The target is a nucleic acid binding protein from Bacillota.

Target sequence: MTCLAVIDTNVLVSALLSSKDDAATVQVVGRMITGEIVPLYSDVIMKEYREVLERKKFGFSPQKIEYLLSFMERFGILVQARPIDIILPDMKDIPFYKVVMEKRLDGAYLVTGNMKHFPERPYIVTPKQLLDMMDS

Starting nanobody, numbered sequentially along the chain: QVQLVESGGALVQPGGSLRLSCAASGFTSSYLAMSWYRQAPGKEREWVAAIGSLLGRTSYEDSVKGRFTISRDDARNTVYLQMNSLKPEDTAVYYCARLTLLGGDFELYWGQGTQVTVSS

Predicted structure:
């Protein structure tokens, strides 16, 4: 079963920082690579991924970053989301929210650890919640 | 002592076909994805094709789409690249790459490469 998902940048950061295979963020990224999760992205989202993952404080290998982001581009779906007129607690989250809204009727989810940054919606889930739903 | 070994590279005329193989050995964990890359003289290594381990979804670089096919034989722990309608521009050393997950680490392993030369 495949799942369309917009992936919050911090999910990627958490997965690359983790030392545990069974961490929920690691499992989400793993399922993205195996093809069970199809990432939805925009040019703005991809730019944010690159800017955040390349921060020196993380020390991530440039080769791993490029592999991951190129994989998302090659296996994912580029979405040109329409502008939305909504206020979120952190307006930097708008690019993610509008992509999931554009694909909501296709069954898309937004995967985030920062649930308080978004309205309460059944399609906005934590990594753990997404995995539990996929395994039901 | 994990190892990826590519084979099947050769000299071939334009329009010809080759099948590359990538045999994996010594890995204790399963892979997430296998990929083919290539590197022409004086150029950076570029991605060619990839296949995911679970669903077998494939993706191709635009210039090879429709001509190259990636496939796998998990029983032999081997990935293939069938290359048809070869062009001089396909001349490169071809590398396979294996992405694994172990201890929370996504690790990328490379083979030694096999030379493909397309010459009229």
């Amino acid at each position: 079963m495949t799942c369309l998902a917009v992936i919050d940048t911090n999910v990627l950061v958490s997965a690359l920082l983790s030392s545990k295979d069974d961490a929920a963020t690691v499992q989400v990224v793993g399922r993205m690579i195996t093809g069970e999760i199809v990432p939805l992205y925009s040019d703005v989202i991809m730019k944010e991924y690159r800017e955040v993952l390349e921060r020196k404080k993380f020390g991530f290998s440039p080769q791993k970053i490029e592999y991951l982001l190129s994989f998302m581009e090659r296996f994912g779906i580029l979405v040109q989301a329409r502008p939305i007129d909504i206020i979120l607690p952190d307006m930097k989250d708008i690019p993610f929210y509008k992509v999931v809204m554009e694909k909501r009727l296709d069954g898309a989810y937004l995967v985030t650890g920062n649930m308080k940054h978004f309205p309460e919606r059944p399609y906005i889930v934590t990594p753990k919640q997404l995995l539990d739903m996929m395994d039901s | 002592q994990v190892q990826l070994v590519e084979s099947g590279g050769a000299l071939v005329q334009p329009g010809g076909s080759l099948r590359l193989s990538c045999a994996a050995s010594g890995f204790t964990s399963s892979y997430l994805a296998m990929s083919w890359y290539r590197q022409a003289p004086g150029k950076e290594r570029e991605w060619v094709a990839a296949i995911g381990s679970l669903l077998g979804r494939t993706s191709y670089e635009d210039s090879v789409k429709g001509r190259f096919t990636i496939s796998r034989d998990d029983a032999r722990n081997t990935v293939y690249l069938q290359m048809n309608s070869l062009k001089p521009e396909d001349t490169a050393v071809y590398y396979c790459a294996r992405l694994t997950l172990l201890g929370g680490d996504f690790e990328l392993y490379w083979g030694q490469g096999t030379q493909v030369t397309v010459s009229s």

Every structure and outcome here comes from computational prediction, and none has been measured in an experiment.

## Design 1: Arg57 and Phe106

Histidine in place of the binder's Arg57, together with leucine in place of Phe106, is predicted to reduce affinity sharply compared with the starting nanobody, our first reference. In that reference, Arg57 in CDR2 lies against target Phe75 and hydrogen-bonds to its backbone, while Phe106 in CDR3 covers target Val26, Val29 and Ile33. The variant cannot be placed reliably on the target, so there are no new contacts to explain the loss or pin it on either swap. Neither is kept.

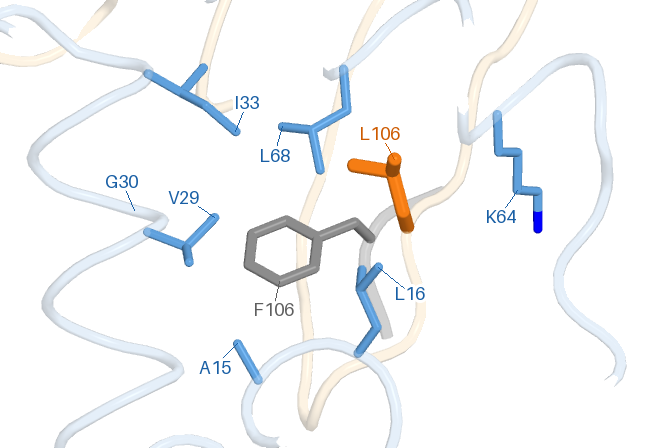
Leucine (orange) in place of binder Phe106 (gray), with target residues in blue, including Val29, Ile33 and Lys64. In every panel, a dashed line is a polar contact in that particular model; a bond that most other predictions lack is treated as absent in the text.

## Design 2: Leu54 and Leu102

The binding prediction for valine in place of Leu54 and tyrosine in place of Leu102 is a gain. In CDR2, Val54 rests on target Thr34 and Glu36, as leucine does. In CDR3, either residue at position 102 only grazes target Asp21. These contacts do not explain the improvement, and both swaps pass into the new reference.

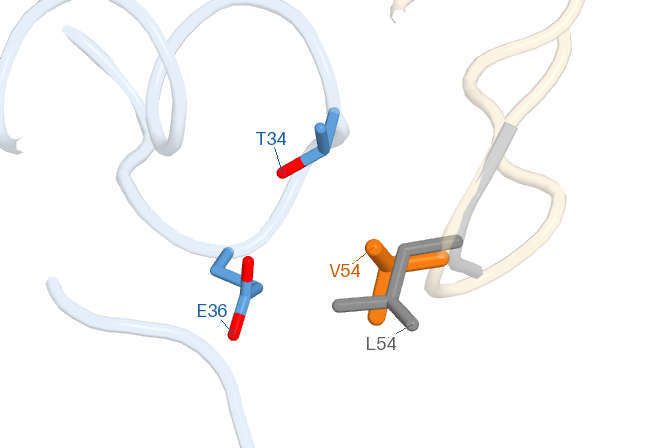
Valine in place of binder Leu54, beside target Thr34 and Glu36.

## Design 3: Leu99

The variant with histidine in place of Leu99 is predicted to bind far less tightly than the reference. Leu99, in CDR3, sits against target Ile33 and Tyr67, whereas the histidine variant has no dependable bound arrangement. A reasonable inference is that a polar ring suits this largely nonpolar patch poorly, since burying its nitrogens without hydrogen-bond partners is costly. Leu99 stays.

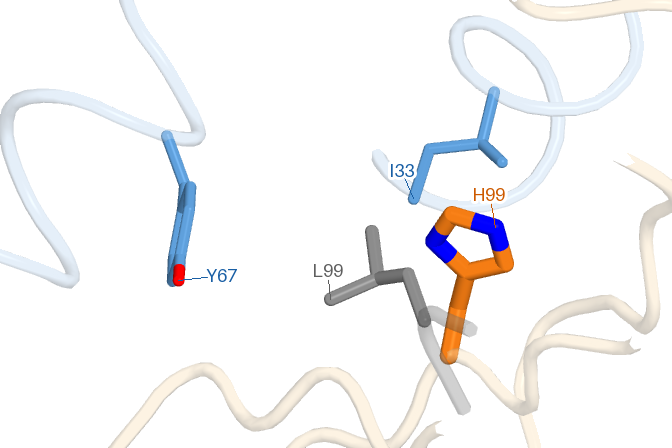
Histidine in place of binder Leu99, with target Ile33 and Tyr67.

## Design 4: Leu32

Serine in place of Leu32, in CDR1, is predicted to enhance affinity greatly. Leucine presses against target Ile33 and Thr34, which serine hardly reaches, but contacts appear elsewhere. Binder Tyr31 settles onto target Gly30 and Thr34, and framework Tyr37 hydrogen-bonds to target Arg74. Meanwhile, binder Leu55, Leu99 and Leu101 lose touch with target Gly35, Ile33 and Asp21, respectively.

The smaller side chain may let its neighbors seat better, so a residue that touches the target is not necessarily helping. This design becomes the reference.

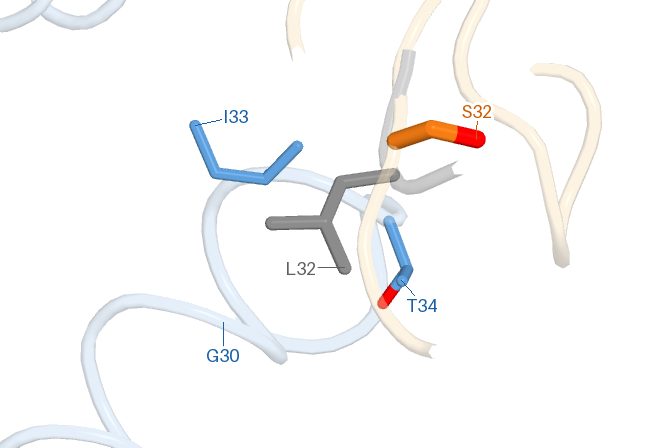
Serine in place of binder Leu32, near target Gly30, Ile33 and Thr34.

## Design 5: Phe106

For leucine in place of Phe106, now on its own, the computed result is a gain in binding. Phenylalanine contacts target Leu16, Val29, Ile33, Lys64 and Leu68, while leucine lies along the helical residues Lys64, Tyr67 and Leu68. Binder Leu99 regains target Ile33, and binder Tyr31 reaches target Gln27.

Leucine may supply enough nonpolar surface while leaving its neighbors more room. The same swap is part of the large loss in design 1, so its effect appears to depend on the surrounding sequence. Leu106 joins the reference.

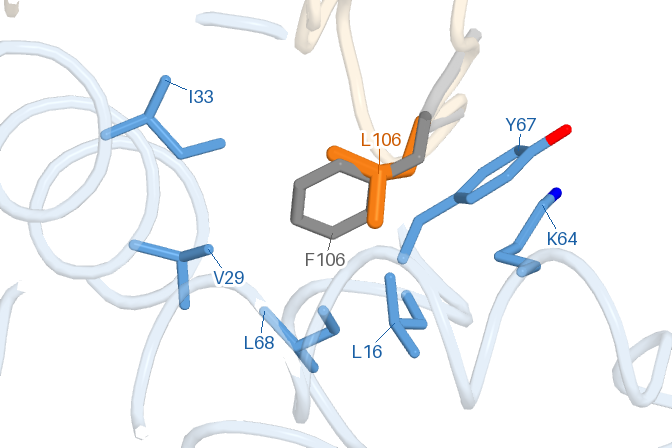
Leucine in place of binder Phe106, among target Leu16, Val29, Ile33, Lys64, Tyr67 and Leu68.

## Design 6: Tyr102

With leucine back in place of Tyr102, the binder is expected to hold about as tightly as the reference. Tyrosine now leans on target Asp21 and leucine only brushes it, a difference that seems to matter little. This hints that Val54 accounts for the gain in design 2, although the background has since changed. Tyr102 remains.

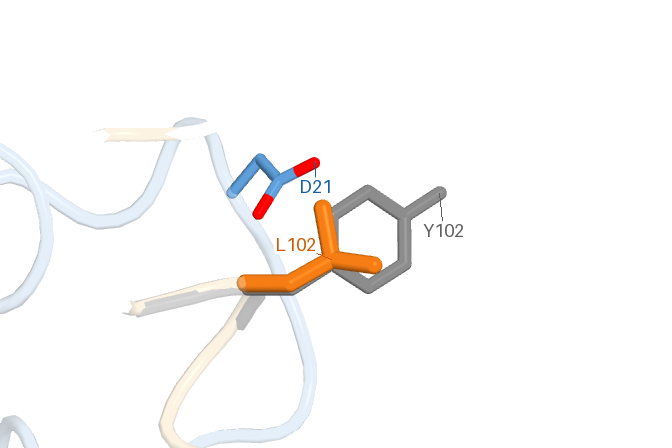
Leucine in place of binder Tyr102, next to target Asp21.

## Design 7: Gly103

Serine in place of Gly103, in CDR3, is predicted to preserve affinity. Glycine hydrogen-bonds through its backbone to target Asp21. Serine bonds to the backbone of Asp21 and lies against the target loop from Ser19 to Asp21. The added contact may merely offset the cost of displacing water from a polar loop. The reference keeps glycine.

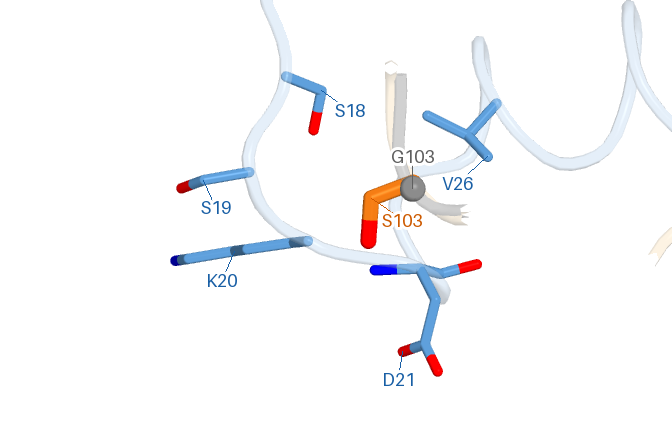
Serine in place of binder Gly103, with target Ser18 through Asp21 and Val26.

## Design 8: Leu55

The binding prediction for tyrosine in place of Leu55, in CDR2, is essentially no change. Leucine touches target Met1 and Glu36. Tyrosine keeps both, adds Thr2 and hydrogen-bonds to the backbone of Met1. Chain ends are often mobile, which could make a bond there worth little. The swap is set aside.

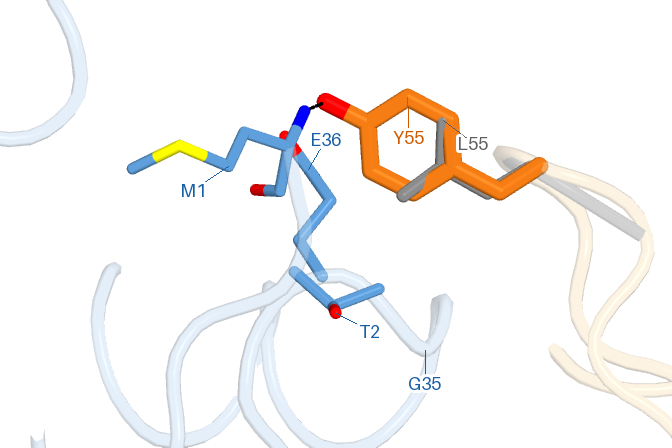
Tyrosine in place of binder Leu55, with target Met1, Thr2, Gly35 and Glu36.

## Design 9: Leu55 and Gly103

A variant with tryptophan in place of Leu55 and serine in place of Gly103 is modeled as binding about as tightly as the reference. Tryptophan retains target Glu36 but loses Met1, and serine repeats its loop contacts from design 7. As with tyrosine, a large ring at position 55 shows no sign of helping. Neither swap is carried forward.

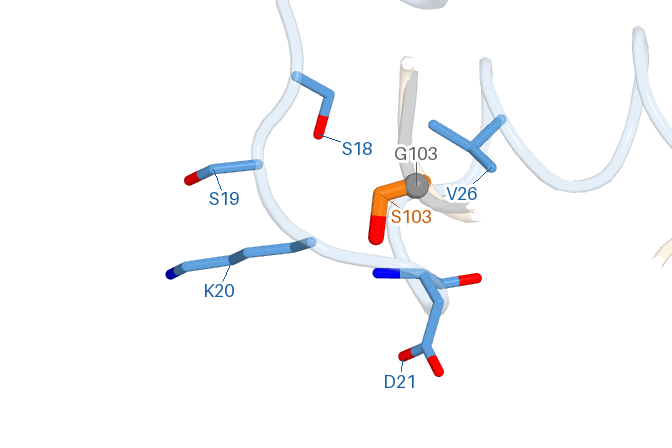
Serine in place of binder Gly103, beside target Ser18, Ser19, Lys20, Asp21 and Val26.

## Design 10: Ser32

Proline in place of Ser32 is predicted to reduce affinity severely. Serine lightly touches target Ile33 and Thr34, whereas proline has no stable contact and the binder shifts on the target. Binder Ala33 picks up target Phe75, but binder Tyr31 loses target Gln27, Gly30 and Thr34.

Proline restricts the backbone and lacks an amide hydrogen, so it may distort CDR1 and pull Tyr31 away. Position 32 seems to need a suitable backbone shape as well as a small side chain. Ser32 stays.

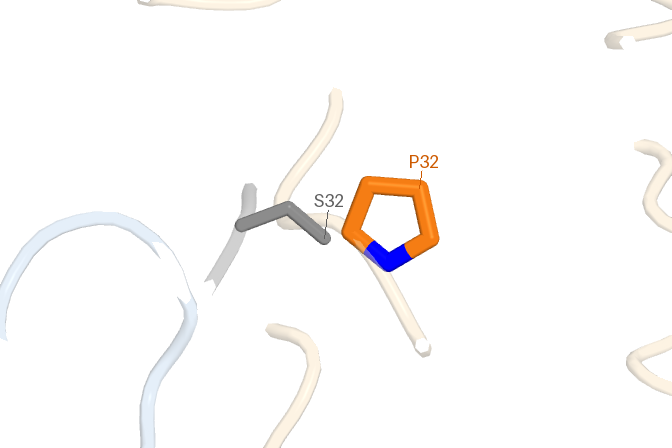
Proline in place of binder Ser32, with the old binder laid onto the new pose and no target residue near enough to draw.

## Design 11: Gly52 and Leu55

For glutamine in place of Gly52 and serine in place of Leu55, both in CDR2, the computed result is a gain in binding. Glycine scarcely reaches the target. Gln52 hydrogen-bonds to the backbone of target Met32 and Ile33 and fits against Thr34, Gly35, Phe71 and Phe75. Ser55 trades leucine's contacts with target Met1 and Glu36 for contact with Gly35 and a backbone-to-backbone hydrogen bond with Thr34. Elsewhere, binder Ser59 settles against target Arg74, while binder Arg57 and Leu99 lose target Val38 and Ile33, respectively.

Glutamine plausibly fills a gap while its amide satisfies the target's backbone groups, and serine may let the loop draw closer. Neither is tested alone, so the credit belongs to the pair, and both enter the reference.

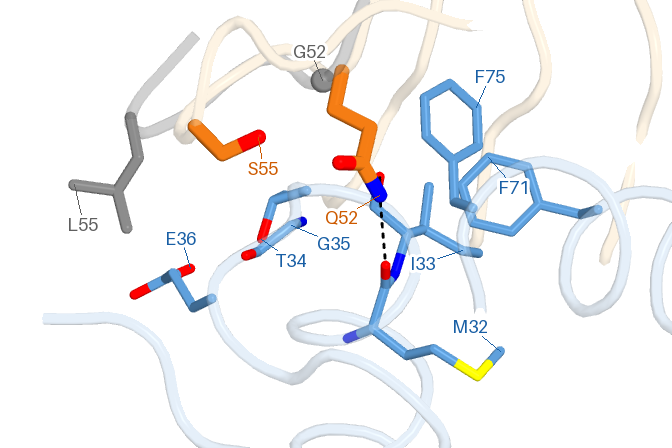
Glutamine in place of binder Gly52 and serine in place of Leu55, with target Met32 through Glu36, Phe71 and Phe75.

## Design 12: Arg57

Taken alone, histidine in place of Arg57 is expected to give binding about as tight as the reference's. Both side chains lie against target Phe75, and binder Ser55 gains a hydrogen bond to the backbone of target Thr34. In this background, either flat group seems able to cover the aromatic ring, so arginine's charge may be dispensable. The reference is unchanged.

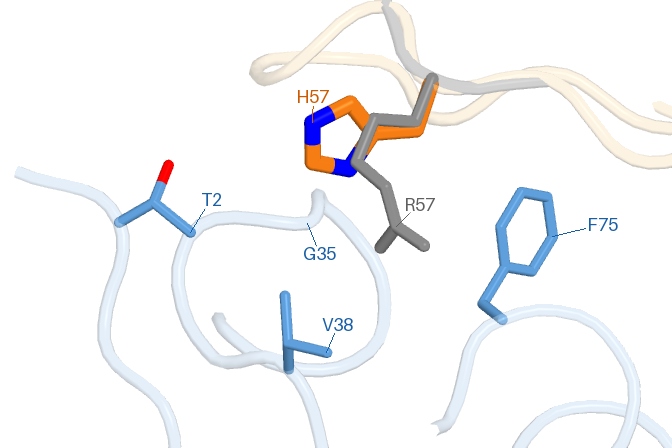
Histidine in place of binder Arg57, with target Thr2, Gly35, Val38 and Phe75.

## Design 13: Val54

Asparagine in place of Val54 is predicted to maintain affinity. Both residues contact target Thr34 and Glu36 and share a backbone hydrogen bond with Thr34. Asparagine adds a hydrogen bond to Glu36, but this may only replace bonds that both groups would otherwise make with water. Val54 is retained.

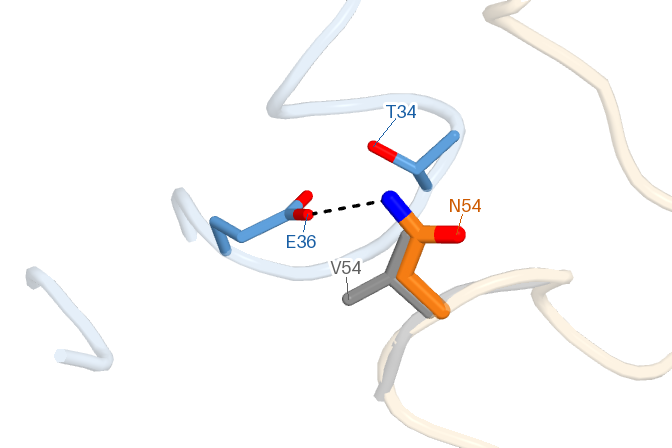
Asparagine in place of binder Val54, beside target Thr34 and Glu36.

## Design 14: Arg57 and Asp105

The binding prediction for histidine in place of Arg57 with glutamate in place of Asp105 is no real change. His57 again keeps contact with target Phe75. In CDR3, Asp105 has no consistent partner, while the longer glutamate forms a salt bridge with target Lys64. Neighboring Gly104 loses its backbone hydrogen bond with target Ser18, perhaps canceling any benefit. Neither swap is adopted.

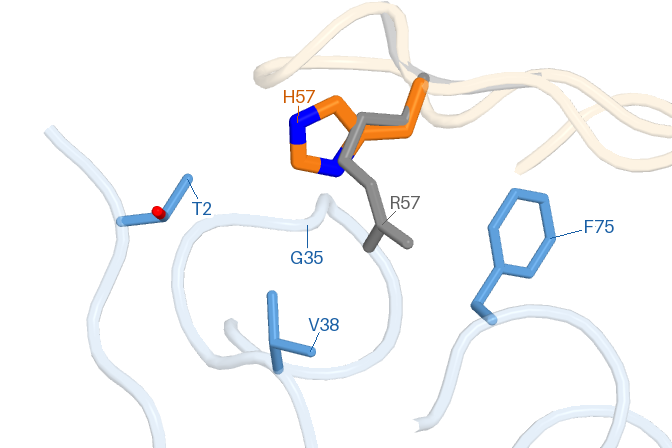
Histidine in place of binder Arg57, near target Thr2, Gly35, Val38 and Phe75.

## Design 15: Tyr102

The variant with valine in place of Tyr102 is modeled as binding about as tightly as the reference. Valine only skims target Asp21, where tyrosine rests. Binder Asp105 gains a salt bridge with target Lys64, and binder Tyr31 loses target Thr34. Together with design 6, this suggests that position 102 tolerates quite different sizes. Tyrosine stays.

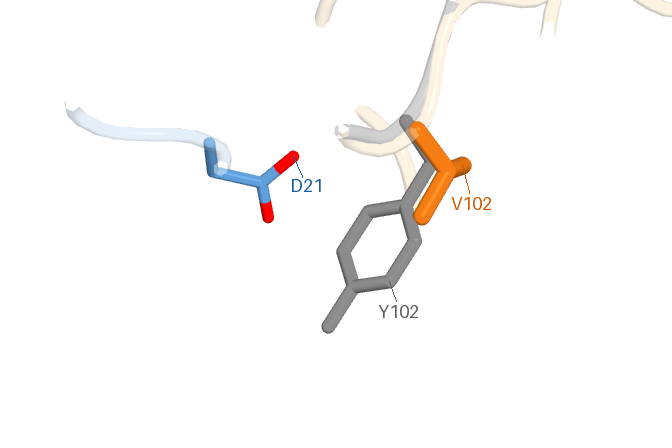
Valine in place of binder Tyr102, next to target Asp21.

## Design 16: Gly103

Glutamine in place of Gly103 is predicted to leave affinity about the same. It keeps the backbone hydrogen bond to target Asp21 and adds packing against Ser19 and Asp21. Binder Asp105 pairs with target Lys64 while binder Gly104 loses its bond with target Ser18, much like the exchange in design 14. Extra contact with this loop again brings no evident advantage, and the reference stands.

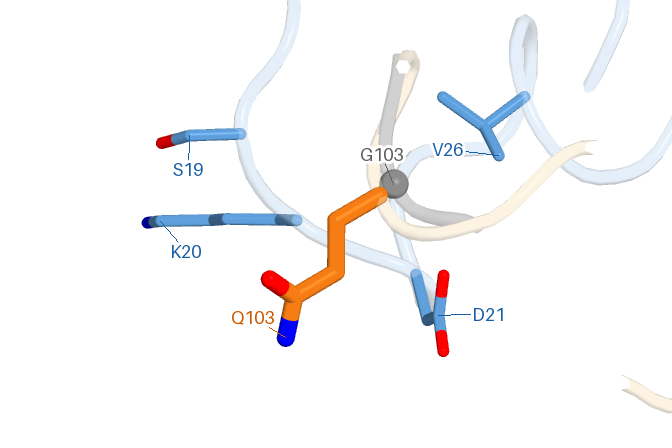
Glutamine in place of binder Gly103, with target Ser19, Lys20, Asp21 and Val26.

## What the target favors

The best of the series is design 11, which ranks far above the starting nanobody and has a confidently predicted interface. It differs from the start by carrying Ser32, Gln52, Val54, Ser55, Tyr102 and Leu106.

Final sequence: QVQLVESGGALVQPGGSLRLSCAASGFTSSYSAMSWYRQAPGKEREWVAAIQSVSGRTSYEDSVKGRFTISRDDARNTVYLQMNSLKPEDTAVYYCARLTLYGGDLELYWGQGTQVTVSS

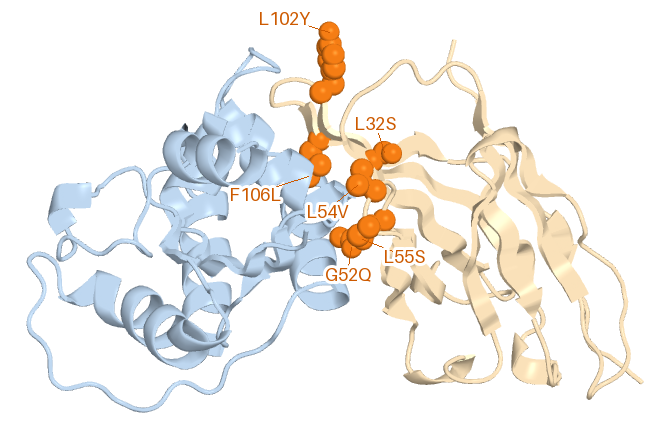
The whole final complex, with the target pale blue, the binder pale orange and the side chains that differ from the start as orange spheres.

The predictions favor aliphatic side chains in CDR3 against the target's helices. Binder Leu99, Leu106 and Leu108 gather around target Tyr67, with Leu99 also reaching Phe71 and Leu106 reaching Leu68. Binder Leu101 covers target Val26, Val29 and Ile33. Alongside them, framework Tyr37 and Trp47 engage target Arg74, and binder Ala50, Arg57 and Ser59 surround target Phe75. Of these positions, only 57, 99 and 106 are varied, so the case for the rest lies in their modeled contacts.

Around target Met32 through Gly35, the predictions favor close fit and hydrogen bonds to the backbone. That means a small serine at binder position 32, with Tyr31 lying on the target beside it, and the pairing of a long, polar Gln52 with a compact Ser55.

The swaps to avoid are histidine at binder position 99 and proline at 32, and leucine at 32 is also much less favorable than serine. Histidine at 57 combined with leucine at 106 fares badly in the starting sequence but is tolerated in the later one, so each swap needs judging in its own background. Aromatic bulk at 55, an extra hydrogen bond at 54, larger side chains at 103 and a salt bridge from 105 bring no predicted gain in affinity in the designs that carry them.